Interviewer: The target is a Rib/alpha-like domain-containing protein from Staphylococcus.

Target sequence: DKTTDTVNVKVTVGPKDSDTYQPTTGSITKPYGQGTTEQEVKDKVAVPNFPKEKGTPTIKVDNPAQIPNGQTPGTVEVPVTVTYPDGTKDHVKVPVTVGEQPQKDKYEPTVQPITKPYGQGTTEQEVKDKVTVPDFPKDKGTPTIKVDNPAQIPNGQTPGTVEVPVTVTYPDGTKDHVKVPVTVGEQPQKDKYEPTVGEITKPYGTPTTAEEVQEKVSVPEFPKEKGTPVVTITDPTKLPNGQTSGVFQVPVTVTYPDKTTDTVNVKVTVGPKDSETYQPTTGEITKPYGTPTTVEEVKGKVNVPNFPKEGTQPVITVDTNKLPNGQVSGETQVPVTVTYPDKTTDTVNVKVTVGPKDSDTYEPTIQPIKKP

Starting minibinder: NEEIERMIEILERALKILRAIYERLERMFVEAFAAGDDERSDIIGEMMQETFERIREVKRRIAELREILNQ

The predicted pose of the binder on its target:
Amino acid sequence: DKTTDTVNVKVTVGPKDSDTYQPTTGSITKPYGQGTTEQEVKDKVAVPNFPKEKGTPTIKVDNPAQIPNGQTPGTVEVPVTVTYPDGTKDHVKVPVTVGEQPQKDKYEPTVQPITKPYGQGTTEQEVKDKVTVPDFPKDKGTPTIKVDNPAQIPNGQTPGTVEVPVTVTYPDGTKDHVKVPVTVGEQPQKDKYEPTVGEITKPYGTPTTAEEVQEKVSVPEFPKEKGTPVVTITDPTKLPNGQTSGVFQVPVTVTYPDKTTDTVNVKVTVGPKDSETYQPTTGEITKPYGTPTTVEEVKGKVNVPNFPKEGTQPVITVDTNKLPNGQVSGETQVPVTVTYPDKTTDTVNVKVTVGPKDSDTYEPTIQPIKKP
Amino acid sequence: NEEIERMIEILERALKILRAIYERLERMFVEAFAAGDDERSDIIGEMMQETFERIREVKRRIAELREILNQ
Repeated sequence: DKTTDTVNVKVTVGPKDSDTYQPTTGSITKPYGQGTTEQEVKDKVAVPNFPKEKGTPTIKVDNPAQIPNGQTPGTVEVPVTVTYPDGTKDHVKVPVTVGEQPQKDKYEPTVQPITKPYGQGTTEQEVKDKVTVPDFPKDKGTPTIKVDNPAQIPNGQTPGTVEVPVTVTYPDGTKDHVKVPVTVGEQPQKDKYEPTVGEITKPYGTPTTAEEVQEKVSVPEFPKEKGTPVVTITDPTKLPNGQTSGVFQVPVTVTYPDKTTDTVNVKVTVGPKDSETYQPTTGEITKPYGTPTTVEEVKGKVNVPNFPKEGTQPVITVDTNKLPNGQVSGETQVPVTVTYPDKTTDTVNVKVTVGPKDSDTYEPTIQPIKKP
Repeated sequence: NEEIERMIEILERALKILRAIYERLERMFVEAFAAGDDERSDIIGEMMQETFERIREVKRRIAELREILNQ
């Protein structure tokens, strides 16, 4: 016979440790890139006033893989279980906060260079305009750009390159430092140097060559180590050919090694014609009837007063077809051409008088004899 | 004195030739410079300088010989 005897056992359960005690939690804050250890999380959990005689509660991170490694900004509530000596449990969470990545580490400024000709300065704003932050999000604000020392910005008076320091300050307060290269060009050689110009005097009939004009133009202060300026005739049609007396201005171009140029004029004076400067004089020749006149006799009667005795002398040419042979009495004008060293000419006449024939001379008058 | 006068004639002919060469080089320089051919214009400019120095040498020699004739 199966009879079950039910005995009511009164079991008095004391209060649970999880109902009697309450854990406390701290929080953890880490900069971007820094992980948090399991032990750091455990260290933020405490059970205040737990009696030592009851033992020690154990603290376990429920899933250590949930602990932030530092690569994801934000707050993660890391679950932690406190297990009391009576086997009862409390569940808490430790907030672990990872900070934002510094914007200086996330973004990179870019720079572009500035080039200016000699004499031209660069403004602070021009330098700033050459610094950009690519891909910076518009909704996060605007990085500020500051030239660290505006006095270092070239004013244009010193050729060369200066690296101008610039600070980019991001909205989060972090900073990047870059440099903007500012290059000032060399002074044009035409502005730094001055040609020296001489003058030329030429006699009538002698052309002026390009080389003669070029010889009168130089740049004596130009440094030999920088090359030699090239001197050319700007307009060759201005070179005097010598066939017109007067004053001529011949333009000349100086081309410096940097390929800048200067233009100057060489003054060329072409003198007057010899035929306009000198005037021949003539004497006369008297010959008896029957005596021819020679070329040498006529030349001997032609003189060019004040013509310089040194150098080439004028050439005297007699028209031999007009020389009297002495067979016709009377006056003849014998043309003579004076050809000067400049090839200009004068024409003069030498007067030659041939005396009367003896048979045409005066006969004495015969008077009658009177008689006694 | 006849040998010196002949030497002057030879040098004056050389001078005329050198001047013609110099004028040709100048035209070539102007063309190269106008075309923006810096390498060619630099080469021609050097040739012009060498020819110009030669001309000066010949002119100096002629002047020396003429001074001898005036003694």

Designer: Every structure and outcome here comes from computer prediction, not laboratory measurement.

Interviewer: What does Met7Glu + Lys59Arg do to the binder?

Designer: It makes binding far less likely, by the model. Lys59, on helix 2, forms salt bridges with the target's Glu211 and Glu215, while Met7, on helix 1, has no lasting contact. The variant cannot be placed reliably, so contacts don't explain the drop. The starting design remains the running best.

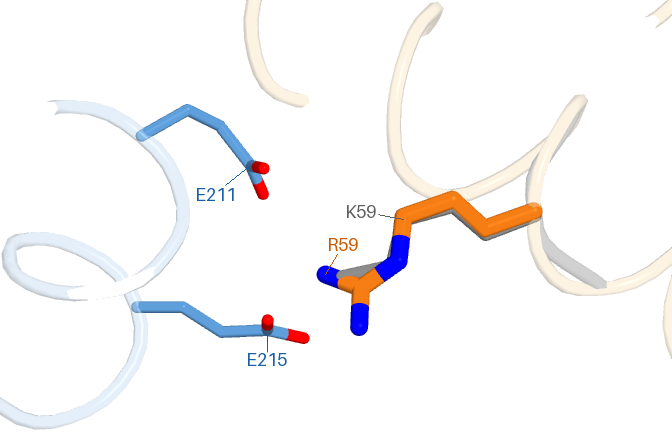
Lys59Arg is overlaid on the earlier pose, with the old side chain gray, the new one orange, and target residues Glu211 and Glu215 blue. These views use one predicted model apiece and draw its polar contacts as dashes; the text goes by what most predictions agree on, which may be fewer bonds.

Interviewer: And Tyr22Asn + Lys59Arg?

Designer: The model finds this variant more likely to bind, and both mutations enter the running best. On helix 1, Tyr22 rests against target Gln214, whereas the smaller Asn22 hydrogen-bonds to it, a natural pairing of amides. Arg59 keeps both salt bridges. Neither mutation earns sole credit, but arginine is evidently acceptable here, which casts suspicion on Met7Glu in the previous variant.

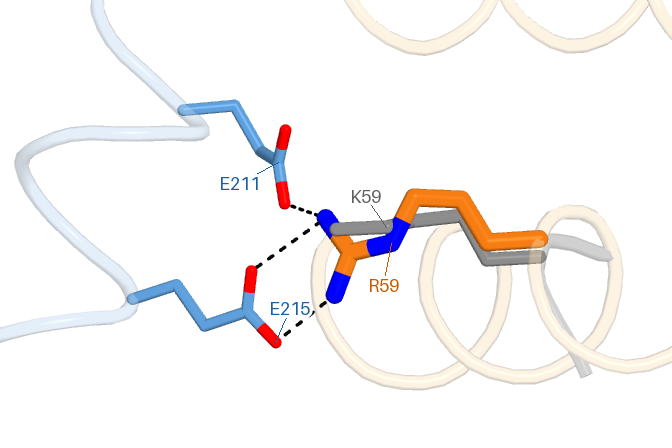
Lys59Arg appears with target Glu211 and Glu215.

Interviewer: How about Val30Thr + Gln49Phe?

Designer: Predicted binding is less likely, so the pair is dropped. Val30, on helix 1, sits against target Thr232, which the more polar threonine only grazes. On helix 2, Phe49 leans on target Thr228 as glutamine does, so the exposed ring may add little. Either change could be responsible.

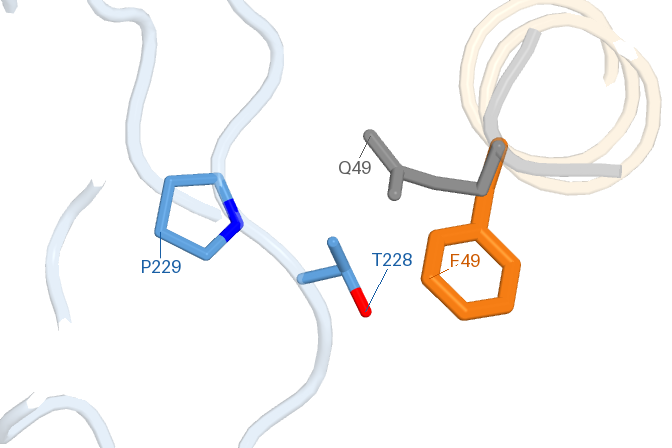
Gln49Phe is shown beside target Thr228 and Pro229.

Interviewer: What happens with Arg19Leu + Phe29Ile?

Designer: It is much less likely to bind, with no dependable complex modelled. Both positions lie on helix 1. Leucine cannot reproduce Arg19's salt bridge to target Glu211, and isoleucine lacks the broad ring that Phe29 lays across target Val230, Thr232 and Thr255. Both losses plausibly matter.

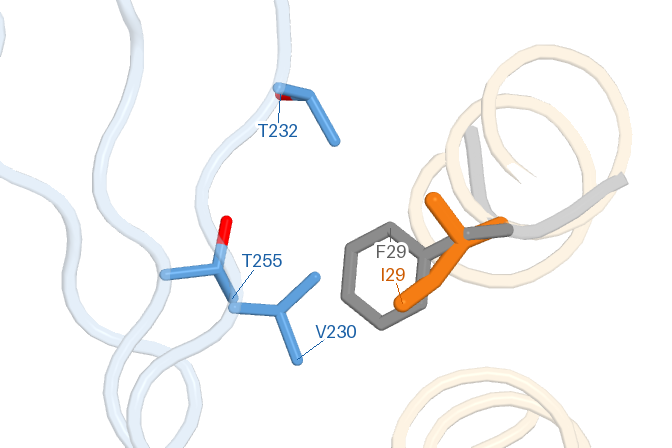
Phe29Ile is laid onto the earlier pose near target Val230, Thr232 and Thr255.

Interviewer: And Glu23Trp + Ile55Thr + Arg56Tyr?

Designer: Again the model rates binding far less likely. In the running best, Glu23 and Arg56 only brush target Ala210 and Glu215, respectively, while Ile55, on helix 2, presses against target Glu211. Threonine may weaken that packing, or the new rings may fit poorly, but the variant's placement is too uncertain to tell.

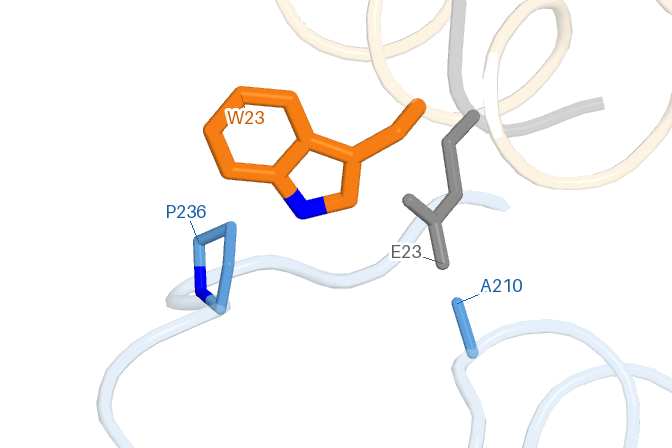
Glu23Trp is drawn with target Ala210 and Pro236.

Interviewer: What of Arg19Asp + Glu26Gln + Asp42Gln?

Designer: Binding becomes much less likely, and the model settles on no clear arrangement. Asp19 would put a negative charge near target Glu211, and neutral Gln42 gives up helix 2's salt bridge to target Lys259. Glu26, on helix 1, lies against target Thr232 and Ile233 and hydrogen-bonds to the latter's backbone. Whether glutamine could do likewise is unresolved.

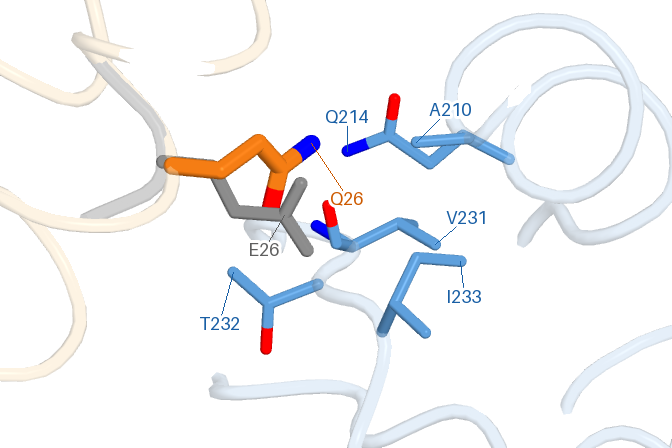
Glu26Gln is superimposed on the earlier pose, with target Gln214, Thr232 and Ile233.

Interviewer: How does Glu26Gly + Phe33Trp + Asp42Pro fare?

Designer: It is far less likely to bind, by the model. Gly26 loses the backbone hydrogen bond and scarcely reaches target Thr232. Phe33, on helix 1, covers target Thr255, Lys259 and Thr261, but tryptophan retains only the threonines. That lysine also loses its bonds to binder Asp42 and Ser41, though it gains a salt bridge from binder Asp38. Glycine and proline may destabilize the helices too.

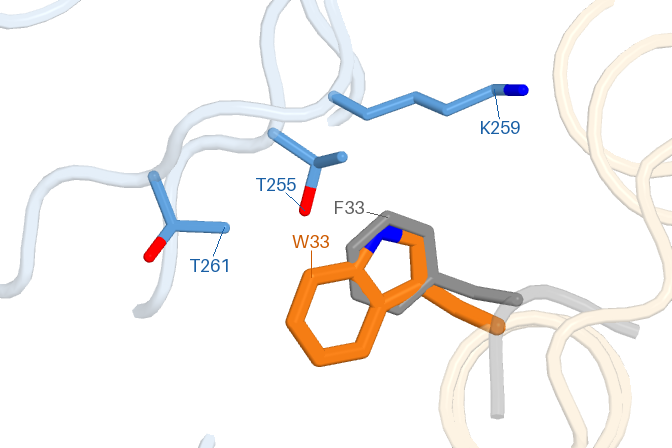
Phe33Trp is shown with target Thr255, Lys259 and Thr261.

Interviewer: And Arg19Gln + Glu23Met + Asp42Glu?

Designer: This one also comes out much less likely to bind in the prediction. Gln19 offers target Glu211 a hydrogen bond in place of a salt bridge, and Met23 finds no steady partner. Glu42 keeps its charge yet no longer pairs with target Lys259, and binder Ser41 lets go of that lysine as well. Side-chain length may therefore matter at position 42.

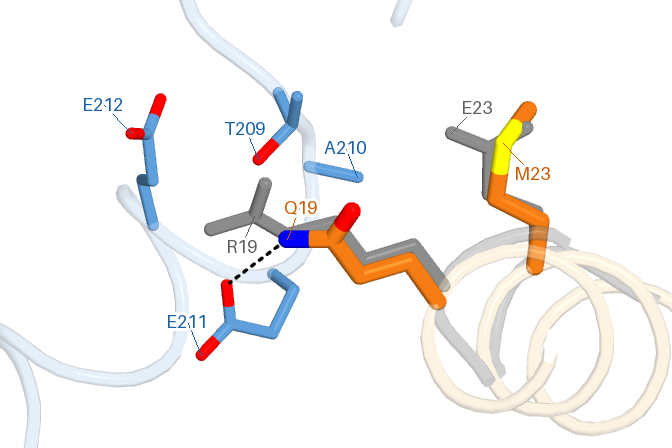
Arg19Gln + Glu23Met appears alongside target Thr209, Ala210, Glu211 and Glu212.

Interviewer: What comes of Asp42Leu + Ile55Glu?

Designer: A variant far less likely to bind, which the model cannot position with confidence. Leucine is about aspartate's size but has no charge for target Lys259. Glu55 would replace a hydrocarbon contact on target Glu211 with a like charge, so repulsion is plausible.

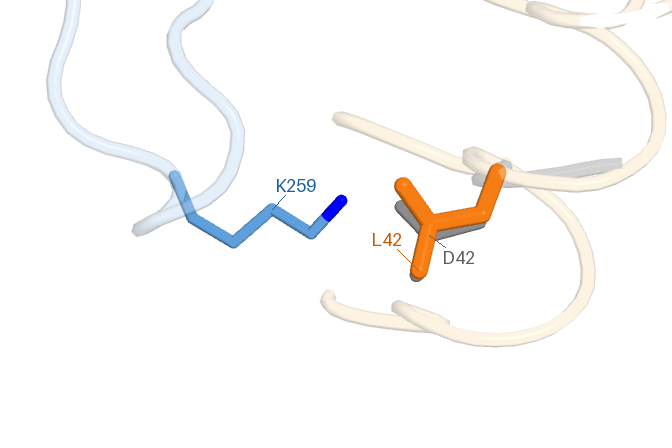
Asp42Leu is overlaid on the earlier pose beside target Lys259.

Interviewer: How about Glu23Leu + Glu26Ser + Val30Thr?

Designer: By the model, it is more likely to bind, and all three mutations join the running best. Where Glu23 hardly meets target Ala210, Leu23 nestles against both it and Pro236, a nonpolar patch that should suit leucine. Ser26, though short, preserves the hydrogen bond to target Ile233's backbone and the contact with Thr232. Binder Met48 now reaches that threonine too, while Thr30 only skims it.

Val30Thr has appeared in both a loss and a gain, so its own effect is unclear. Binder Ser41's hydrogen bond to target Lys259 disappears here too, suggesting it is dispensable.

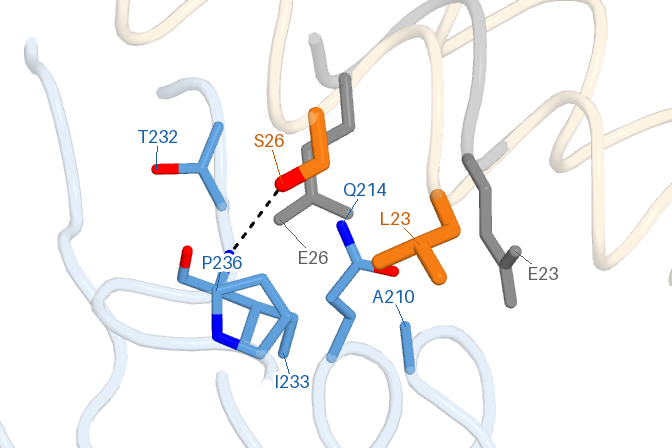
Glu23Leu + Glu26Ser is drawn with target Ala210, Gln214, Thr232, Ile233 and Pro236.

Interviewer: And Arg19Ile + Phe33Asp + Asp42Pro?

Designer: Predicted binding is far less likely, with no trustworthy bound structure. Arg19 now touches target Thr209 besides pairing with Glu211, and this variant removes both that salt bridge and Asp42's to target Lys259. Small, charged Asp33 also seems a poor substitute for a ring spanning target Thr255, Lys259 and Thr261.

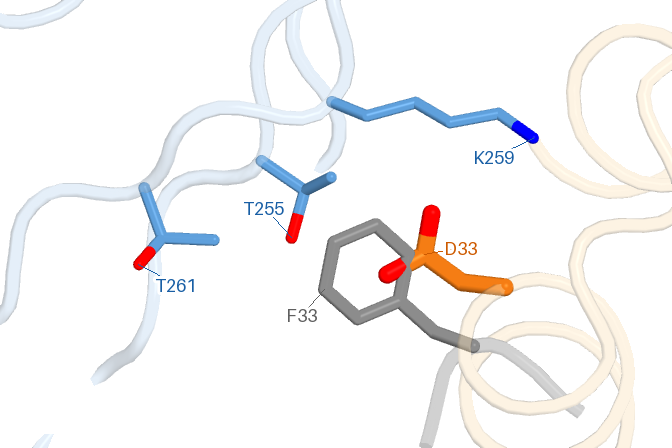
Phe33Asp appears with target Thr255, Lys259 and Thr261.

Interviewer: What does Gly45Met + Arg59Tyr do?

Designer: It leaves the design much less likely to bind, and its modelled position uncertain. Gly45, on helix 2, lies just within reach of target Val230, so methionine might crowd the interface. Tyrosine lacks the positive charge that Arg59 presents to target Glu211 and Glu215.

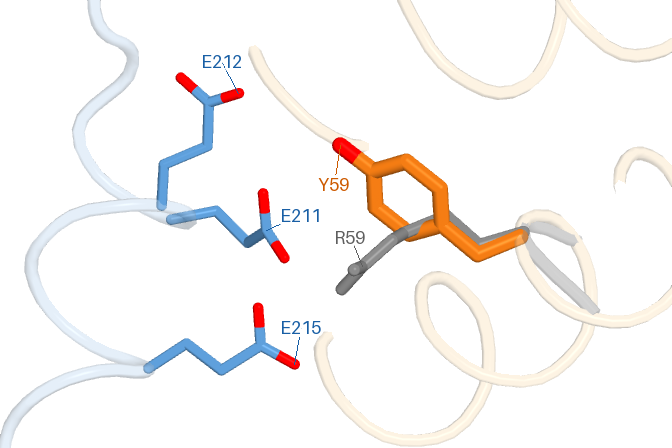
Arg59Tyr is laid onto the earlier pose near target Glu211, Glu212 and Glu215.

Interviewer: And Asn22Ser + Ile55Arg?

Designer: The model judges it far less likely to bind and finds no convincing fit. Serine may be too short to keep Asn22's hydrogen bond to target Gln214. Arginine could in principle pair with target Glu211, but Ile55's compact packing there may matter more than charge.

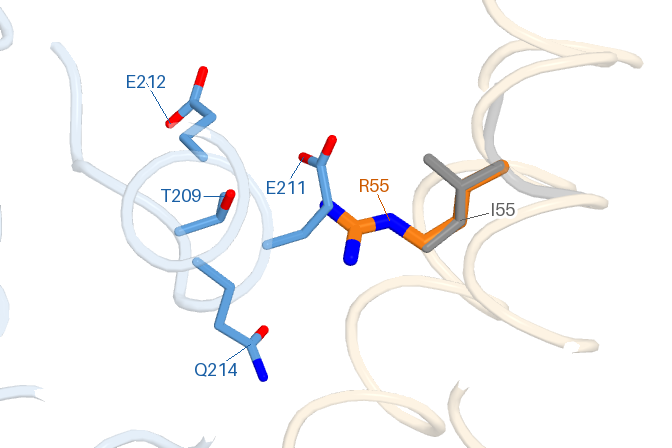
Ile55Arg is superimposed on the earlier pose among target Thr209, Glu211, Glu212 and Gln214.

Interviewer: How does Met48Phe + Ile55Thr + Arg59Met fare?

Designer: Binding is much less likely in the prediction, which yields no reliable contacts. All three lie on helix 2. A rigid ring replaces flexible Met48 against target Thr232, threonine offers target Glu211 less packing surface, and Met59 cannot form salt bridges. Any of these could contribute.

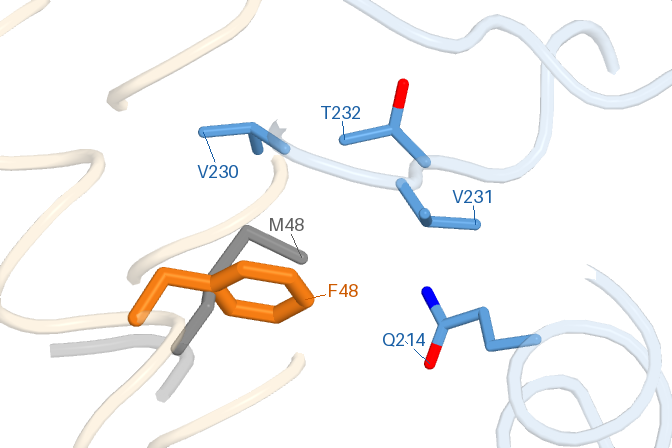
Met48Phe is shown with target Gln214, Val230, Val231 and Thr232.

Interviewer: What about Asn22Arg + Phe29Tyr + Asp42Ala?

Designer: It is far less likely to bind, by the model, and no well-defined complex emerges. Arg22 may be awkward where asparagine meets target Gln214, Tyr29 adds a hydroxyl that may not fit against target Val230, Thr232 and Thr255, and alanine cannot pair with target Lys259.

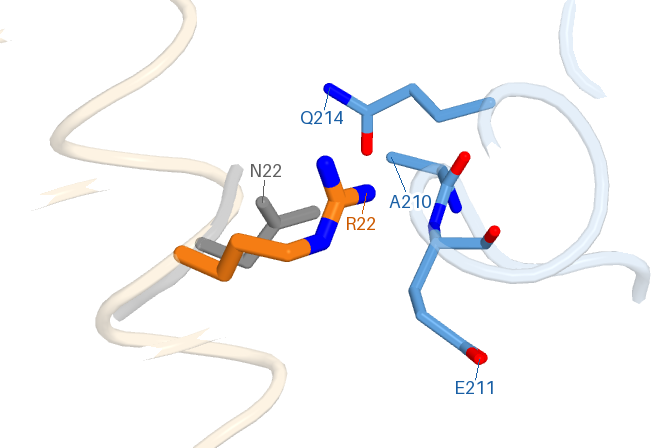
Asn22Arg is overlaid on the earlier pose with target Ala210, Glu211 and Gln214.

Interviewer: Which design is best overall?

Designer: The one carrying Tyr22Asn + Glu23Leu + Glu26Ser + Val30Thr + Lys59Arg. The model is confident of its interface and rates it far more likely to bind than the start.

Final sequence: NEEIERMIEILERALKILRAINLRLSRMFTEAFAAGDDERSDIIGEMMQETFERIREVRRRIAELREILNQ

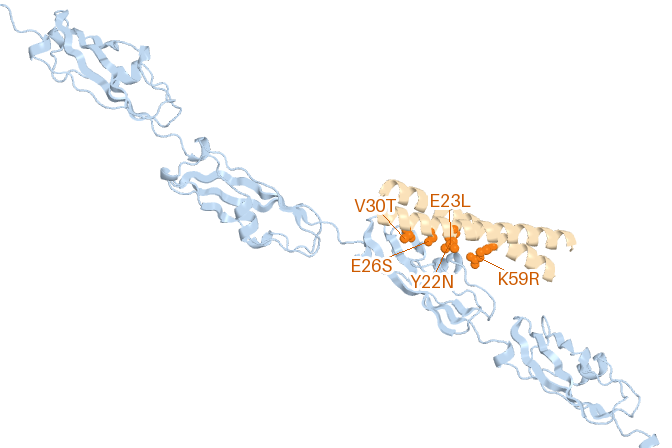
The whole final complex shows the target in pale blue and the binder in pale orange, with side chains that differ from the start as orange spheres.

Interviewer: So what does this target want from a binder?

Designer: The predictions favor complementary charges at both ends of the interface: binder Arg19 and Arg59 at the target's acidic Glu211 and Glu215 patch, and a short acid, Asp42, at target Lys259. They favor phenylalanines at binder positions 29 and 33 over the target's threonine-rich strands, Leu23 on target Ala210 and Pro236, Met48 on target Thr232, and hydrophobic Phe52 and Ile55 against target Glu211. Small polar Asn22 and Ser26 supply hydrogen bonds to target Gln214 and the backbone of Ile233.

Because the mutations come in groups, each preference is an inference. Still, the predictions argue against removing those charges, lengthening Asp42, altering Phe29 or Phe33, making Ile55 polar or charged, or putting proline or glycine into the binder's helices.